The nanobody covered a largely helical surface of YxiS, a protein from Bacillaceae, where nonpolar side chains lay among charged and polar ones and beside a glutamate-bearing loop. All structures and outcomes described here were computed, so they are predictions of binding rather than measurements.

Target sequence: MDHRSKEKEIIEKYQQDEKMMILAFAQWCINHDIDPVEVYSIAYPQQEENTLLKEAVASTVSKEESEEIPLSSLFAVFEIYGNEELAFALSEKVKSLK

Starting nanobody: QVQLVESGGGSVQAGGSLRLSCAASGYISSFAVVGWFRQAPGKEREGVAALIVPLLMKYYADSVKGRFTVSLDNAKNTVYLQMNSLKPEDTALYYCAAAARFSFEFLSEEAQDYWGQGTQVTVSA

Folding the sequences together gives this model.
């Protein structure tokens, strides 16, 4: 595998992992009656609306159709992908709900 | 080269059940998505169910919700489609498909990288 092909593979994997992470985040929020757009805007208050988040929300299902997503697994995924702002915003939202 | 092989198709009367299996030559855990598609005679191939493998999130077309269940058995390296309460309208050639990269269009035919040969399901009235 040449260097250019390896580099492209790494970049594409990162982008795919981000999409899956955002979907898991959005679905977790839906499962707990939390607005994922609200939490995202707290994490990134100066960003325009995220196209990936919109697509993720559109791909969610009702909480009755979704299997449980453990909160600890979601935070582990945030750490892997370096989304510390989103992890913090979500953890603060969870604390406010008791 | 990735190979997907479906099995478990057959003929059943309406109201019956069938379980399809999809085996892969490589690890199922290496795919982002494994899905089931079907093509009825004279119709375009349509997505039926999808499993987002790393998250074990499951999605279904409206026409099969509540009747079909997709699942993964990592130990057997196999994805299943359990089809209950079958209707004549479910008659089709059923395909297993997989994508190496995730797409929000994971139920679309265009998102899939690999396809099986298909297994026939026939539901008689």
């Amino acid at each position: 595998m040449d260097h250019r092909s390896k580099e492209k593979e790494i970049i594409e994997k990162y982008q795919q992992d981000e999409k899956m992470m955002i979907l898991a985040f959005a679905q977790w929020c839906i499962n707990h009656d939390i607005d994922p757009v609200e939490v995202y805007s707290i994490a990134y208050p100066q960003q325009e609306e995220n196209t990936l988040l919109k697509e993720a929300v559109a791909s969610t299902v009702s909480k009755e159709e979704s299997e449980e997503i453990p909160l600890s697994s979601l935070f582990a995924v945030f750490e892997i992908y370096g989304n510390e702002e989103l992890a913090f915003a979500l953890s603060e939202k969870v604390k406010s709900l008791k | 080269q990735v190979q997907l092989v479906e099995s478990g198709g057959g003929s059943v009367q309406a109201g019956g059940s069938l379980r399809l299996s999809c085996a892969a030559s490589g690890y199922i855990s290496s795919f982002a998505v494994v899905g089931w598609f079907r093509q009825a005679p004279g119709k375009e191939r349509e997505g039926v169910a999808a499993l987002i493998v790393p998250l074990l999130m499951k999605y279904y077309a409206d026409s099969v919700k509540g009747r079909f269940t997709v699942s993964l058995d990592n130990a057997k390296n196999t994805v299943y489609l359990q089809m209950n309460s079958l209707k004549p309208e479910d008659t089709a050639l059923y395909y297993c498909a997989a994508a190496a990269r995730f797409s929000f269009e994971f139920l679309s035919e265009e998102a899939q990288d690999y396809w099986g040969q298909g297994t026939q399901v026939t539901v008689s009235a």

Residues are numbered sequentially along each chain, not by an antibody scheme. Initially, the binder's CDR2 loop lay over target Met20, Leu23 and Ala24, and its CDR3 loop reached from target Glu12 to Ala56. Each step edited the working design, the best so far, and was compared with it. Edits were carried forward only where stated.

The first step was V33M+F104I+F106Y. Val33 in CDR1 had no steady target contact, while in CDR3, Phe104 lay against target Lys19, Leu52, Glu55 and Ala56, and Phe106 grazed target Ser59. The variant ranked better and became the working design. Ile104 met target Leu23, Glu55 and Ser59, and Tyr106 rested on Leu23 and Ser59, hydrogen bonding to the latter's backbone. Met33 remained off the interface. Added burial of Leu23 and the new bond plausibly helped, although no edit was tested alone.

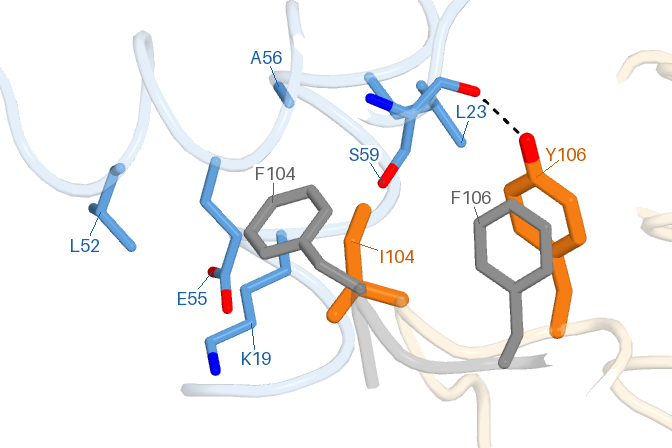
F104I+F106Y near target Leu23, Glu55 and Ser59, with old side chains gray, new ones orange and target residues blue. Each close-up shows one of several predicted models, with close polar atoms joined by dashes; the discussion ignores those that don't recur across predictions.

L55F+S103I changed CDR2's Leu55, which touched target Ser73 and Val77, and CDR3's Ser103, which brushed target Gln16. Predicted affinity fell. Phe55 kept both contacts and added target Ala24, while Ile103 found no steady partner. The contacts did not explain the decline.

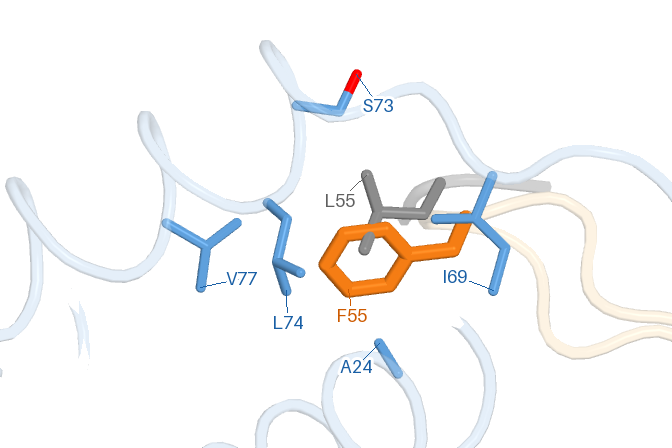
L55F near target Ala24, Ser73 and Val77.

L55I+Y59H altered the same leucine along with CDR2's Tyr59, which lay on target Leu23 and Val61 and hydrogen bonded to Gln27. This pair was predicted to weaken binding greatly. Ile55 exchanged target Ser73 for Ala24, and His59 only skimmed target Ser59 and Val61. Histidine was probably too short to reproduce the tyrosine's packing and bond.

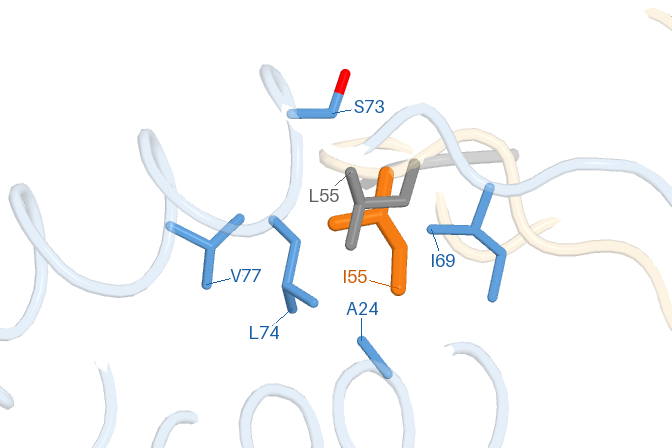
L55I near target Ala24, Ser73 and Val77.

Next came I52E+M57F+S103P. In CDR2, Ile52 lightly touched target Met20 and Leu23, and Met57 contacted target Leu23, Ala24 and Ile69; Ser103 bordered target Gln16. The design ranked far worse and could not be placed reliably on the target. A charge beside nonpolar residues, a rigid ring or a constrained backbone could each have been responsible.

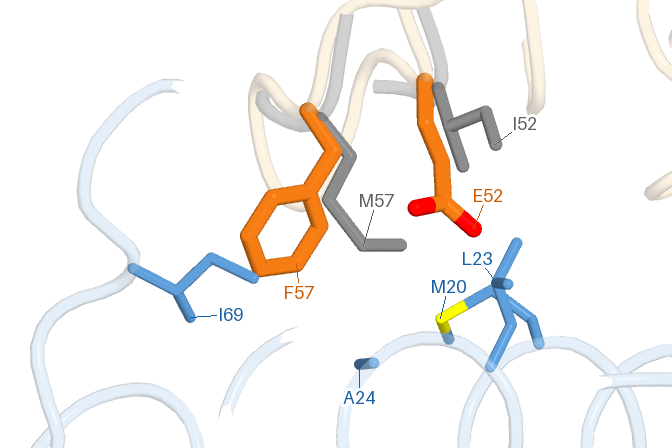
M57F+I52E overlaid on the earlier pose, near target Met20, Leu23, Ala24 and Ile69.

I52F+F102Y paired that peripheral isoleucine with CDR3's Phe102, which nestled among target Gln16, Lys19, Met20 and Leu23. A much weaker binder was expected, and its position was uncertain. Both edits added bulk near target Met20 and Leu23, where space may have been limited.

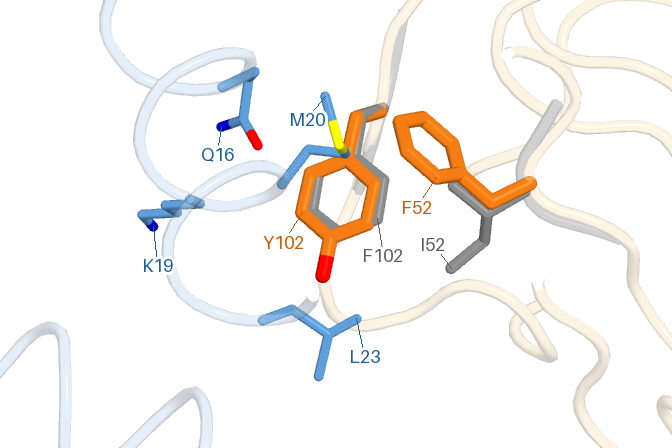
F102Y+I52F overlaid on the earlier pose, near target Gln16, Lys19, Met20 and Leu23.

In I52M+Y59K, Ile52 was replaced together with the tyrosine spanning target Leu23, Gln27 and Val61. Predicted affinity dropped sharply, leaving no dependable model of the complex. Lysine would have put a flexible, charged chain where a flat ring had covered nonpolar surface.

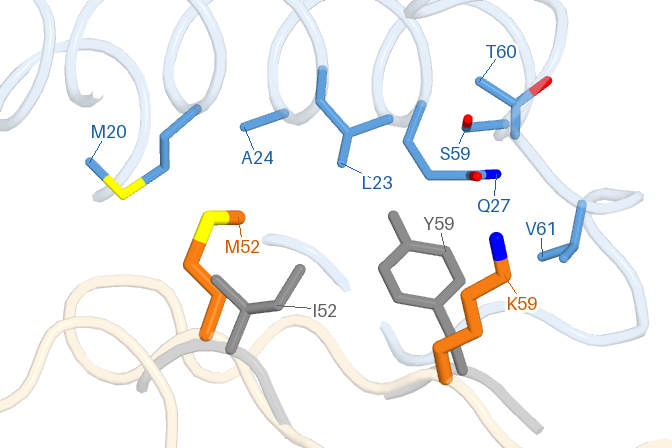
Y59K+I52M near target Met20, Leu23, Gln27 and Val61.

Y59M+Y106S removed two tyrosines that both touched target Leu23 and bonded to target Gln27 and the Ser59 backbone, respectively. The edits were expected to reduce affinity severely. No credible arrangement emerged, perhaps because neither replacement could supply a ring with a hydroxyl at its tip.

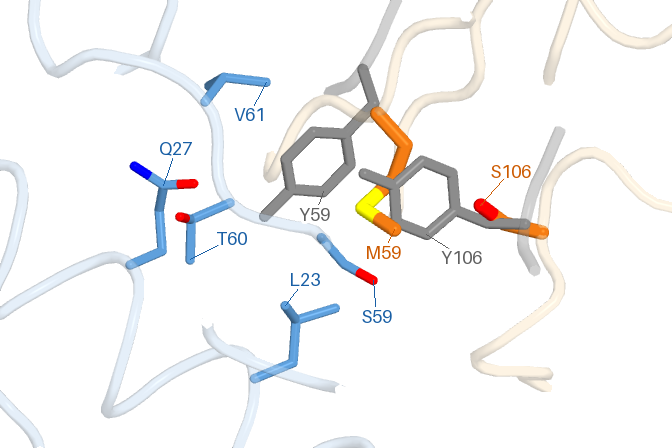
Y59M+Y106S near target Leu23, Gln27, Ser59 and Val61.

S30D+P54V changed Ser30 in CDR1, which had no steady partner, and Pro54 in CDR2, which rested on target Met20. The pair was predicted to strengthen binding and was carried into the working design. Val54 still touched Met20, and Asp30 made no lasting contact. The contacts left the gain unexplained, though removing proline may have let the loop settle differently.

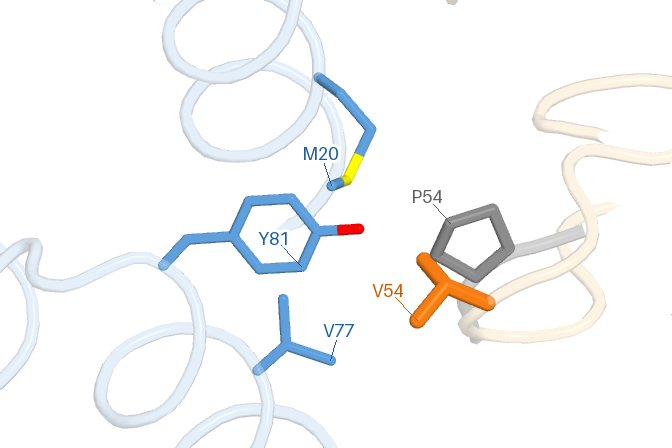
P54V near target Met20, Val77 and Tyr81.

I104F+Y106F restored the original CDR3 phenylalanines in place of Ile104, on target Leu23, Glu55 and Ser59, and Tyr106, on Leu23 and Ser59. The result ranked far worse. Phe104 returned to target Lys19, Glu55 and Ala56, neither ring reached Leu23, and the backbone hydrogen bond disappeared. Because Met33 was retained, this supported the value of the CDR3 pair without separating its members.

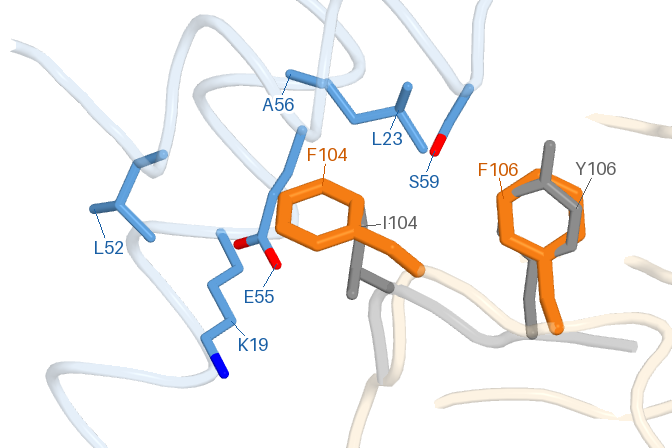
I104F+Y106F near target Lys19, Leu23, Glu55, Ala56 and Ser59.

L55G+K58R involved Leu55, by then against target Ser73, Leu74 and Val77, and CDR2's Lys58, which formed a salt bridge with target Glu67. Binding was predicted to weaken markedly, with no trustworthy placement. Arginine preserved the charge, so glycine's loss of packing and added flexibility seemed the likelier cause.

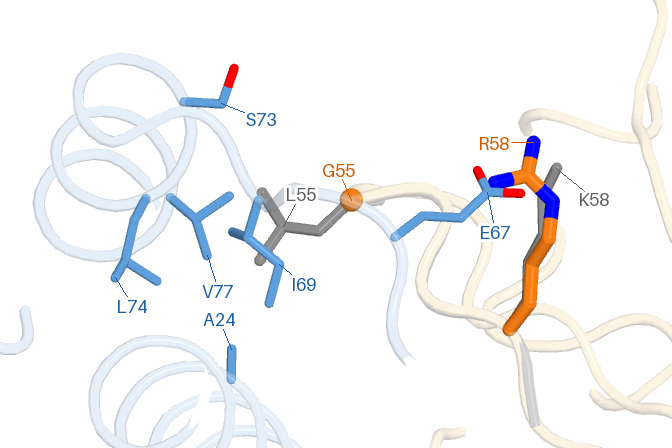
L55G+K58R overlaid on the earlier pose, near target Glu67, Ser73, Leu74 and Val77.

K58A+F102Y+S103L edited the lysine paired with target Glu67, the ring beside target Met20 and the serine near target Gln16. Predicted affinity fell steeply, and the binding mode was unresolved. Alanine could not form the salt bridge, and the hydroxyl of Tyr102 may have been difficult to accommodate.

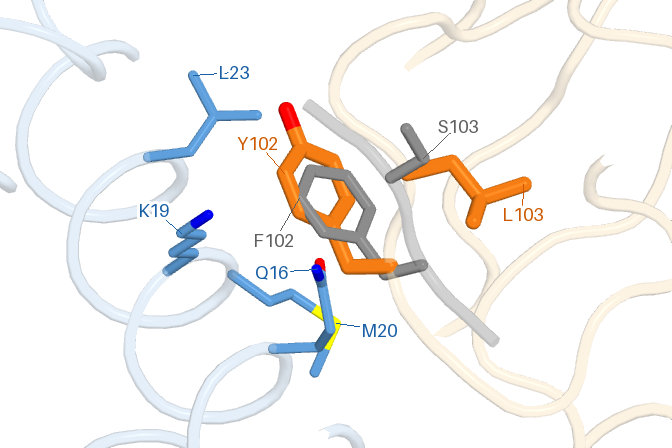
F102Y+S103L near target Gln16, Lys19, Met20 and Leu23.

L55A+R101Y+Y106S replaced Leu55 on the target Val77 patch, CDR3's Arg101 in its salt bridge with target Glu12, and Tyr106 on target Leu23 and Ser59. The variant was expected to be a far weaker binder and had no well-defined position. Shrinking two packing residues and removing a charge probably cost several anchors at once.

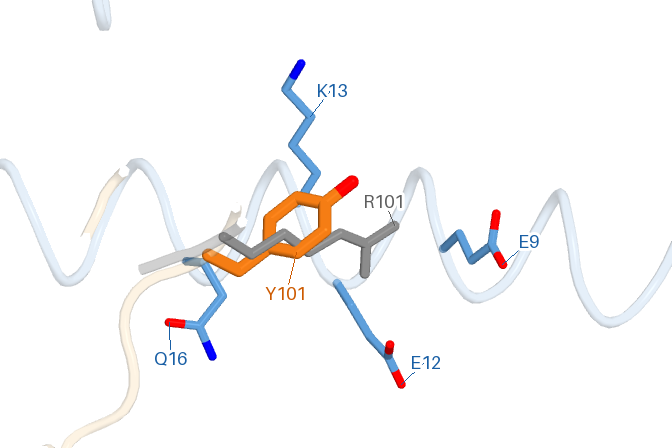
R101Y near target Glu9, Glu12, Lys13 and Gln16.

Y59K+F102W+Y106Q changed three aromatic residues that all contacted target Leu23. The combination ranked much worse, and no convincing complex was obtained. Two rings gave way to polar chains and the third grew, which likely disrupted their fit around that leucine.

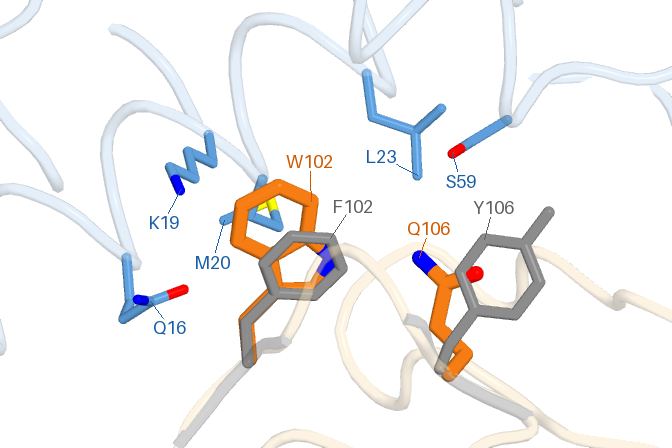
F102W+Y106Q overlaid on the earlier pose, near target Lys19, Met20, Leu23 and Ser59.

L55Y+Y106V acted on the leucine facing target Ser73, Leu74 and Val77 and the tyrosine bonded to target Ser59. A large reduction in affinity was expected, with the binder's placement in doubt. Tyr55 may have crowded its patch, while valine had neither the reach nor the hydroxyl for the backbone bond.

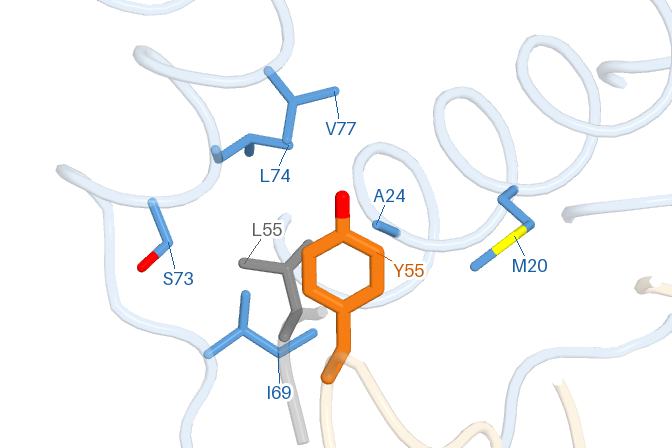
L55Y near target Ala24, Ser73, Leu74 and Val77.

M57I+Y59V+F102D altered Met57 on target Ala24 and Ile69, Tyr59 on target Leu23, Gln27 and Val61, and Phe102 beside target Met20. Predicted affinity fell heavily. The binder shifted, and although Ile57 added target Leu23 and Gln27, Val59 only grazed Leu23 and Asp102 lost steady contact. The salt bridge from framework Lys65 to target Glu65 also broke. Contacts gained elsewhere apparently could not compensate for these losses.

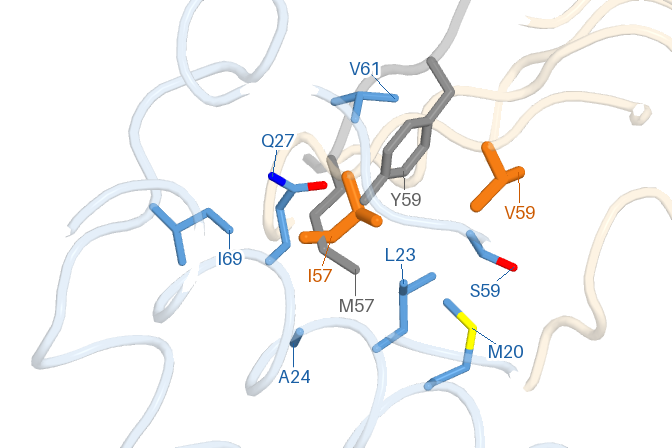
M57I+Y59V near target Leu23, Ala24, Gln27, Val61 and Ile69.

I52L+Y59E+I104D changed Ile52 at the edge of target Met20, Tyr59 on target Leu23 and Val61, and Ile104 on target Leu23, Glu55 and Ser59. It was predicted to weaken binding substantially, and no reliable structure resulted. Two carboxylates would have faced Leu23, with Asp104 possibly also repelled by Glu55.

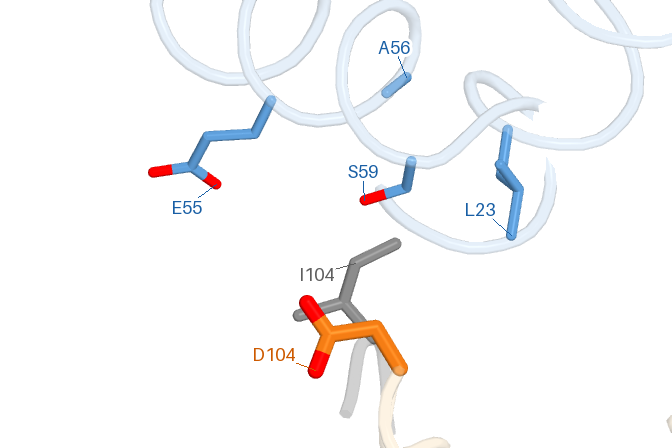
I104D near target Leu23, Glu55, Ala56 and Ser59.

I52V+Y106F trimmed the isoleucine grazing target Met20 and Leu23 and removed the hydroxyl from the tyrosine bonded to target Ser59. This design ranked far worse. Val52 still brushed Met20 and Phe106 kept its packing, but the backbone bond was gone, and binder Tyr59 lost target Leu23 and Gln27. The hydroxyl may have helped position the wider interface, although the effect of I52V could not be excluded.

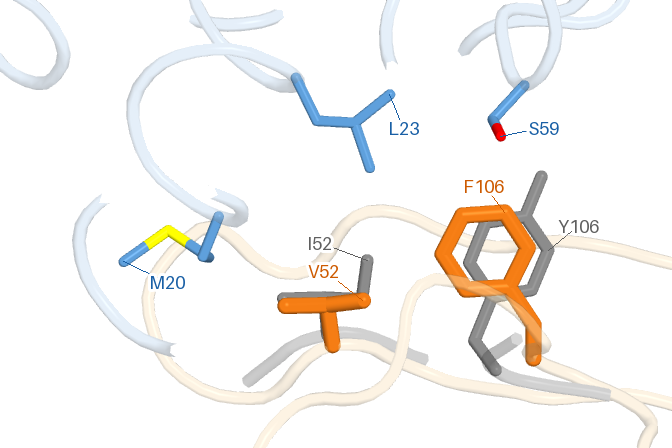
Y106F+I52V near target Met20, Leu23 and Ser59.

R101S+F102S replaced the arginine paired with target Glu12 and the ring against target Gln16, Lys19, Met20 and Leu23. The edits were expected to reduce affinity greatly, and the complex could not be modelled with confidence. Two small serines presumably left CDR3 with little hold on this helix.

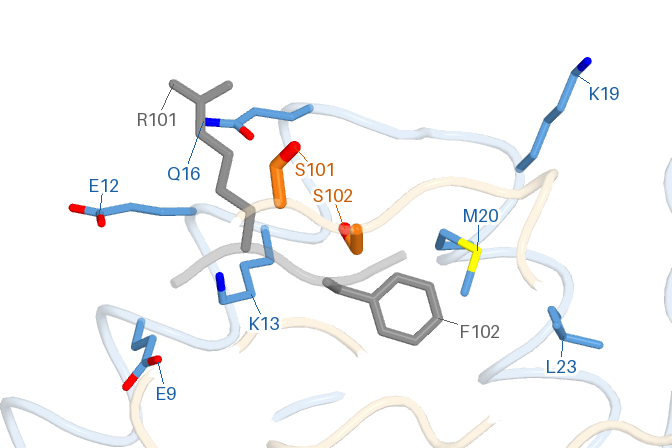
F102S+R101S near target Glu12, Gln16, Lys19, Met20 and Leu23.

The best design overall carried S30D+V33M+P54V+F104I+F106Y. It ranked far better than the starting nanobody, and its interface was predicted with confidence.

Final nanobody: QVQLVESGGGSVQAGGSLRLSCAASGYISDFAMVGWFRQAPGKEREGVAALIVVLLMKYYADSVKGRFTVSLDNAKNTVYLQMNSLKPEDTALYYCAAAARFSIEYLSEEAQDYWGQGTQVTVSA

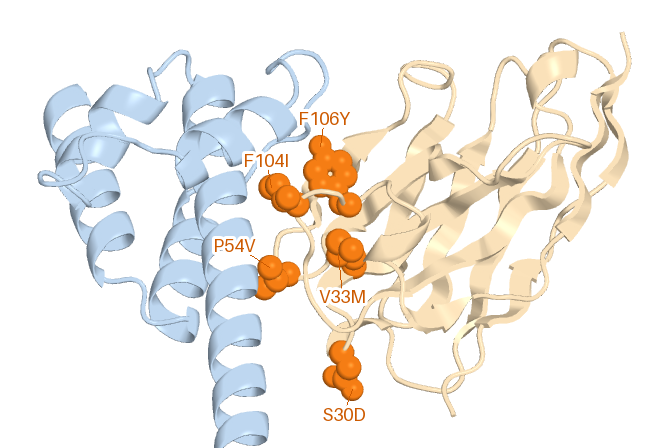
The final complex, with the target pale blue, the binder pale orange and side chains differing from the start as orange spheres.

Taken together, the predictions favored a binder that surrounded target Leu23 with phenylalanine at 102, isoleucine at 104 and tyrosines at 59 and 106, the tyrosines also hydrogen bonding to target Gln27 and the Ser59 backbone. Medium-sized nonpolar residues suited the adjoining surface, with Val54 on target Met20, Leu55 on target Ser73, Leu74 and Val77, and Met57 on target Ala24 and Ile69. At the rim, binder Lys58, Lys65 and Arg101 supplied positive charges for target Glu67, Glu65 and Glu12. The predictions disfavored variants that put charge near target Leu23, replaced either tyrosine, resized Phe102 or exchanged Leu55, although edits always came in groups and these preferences remained inferences.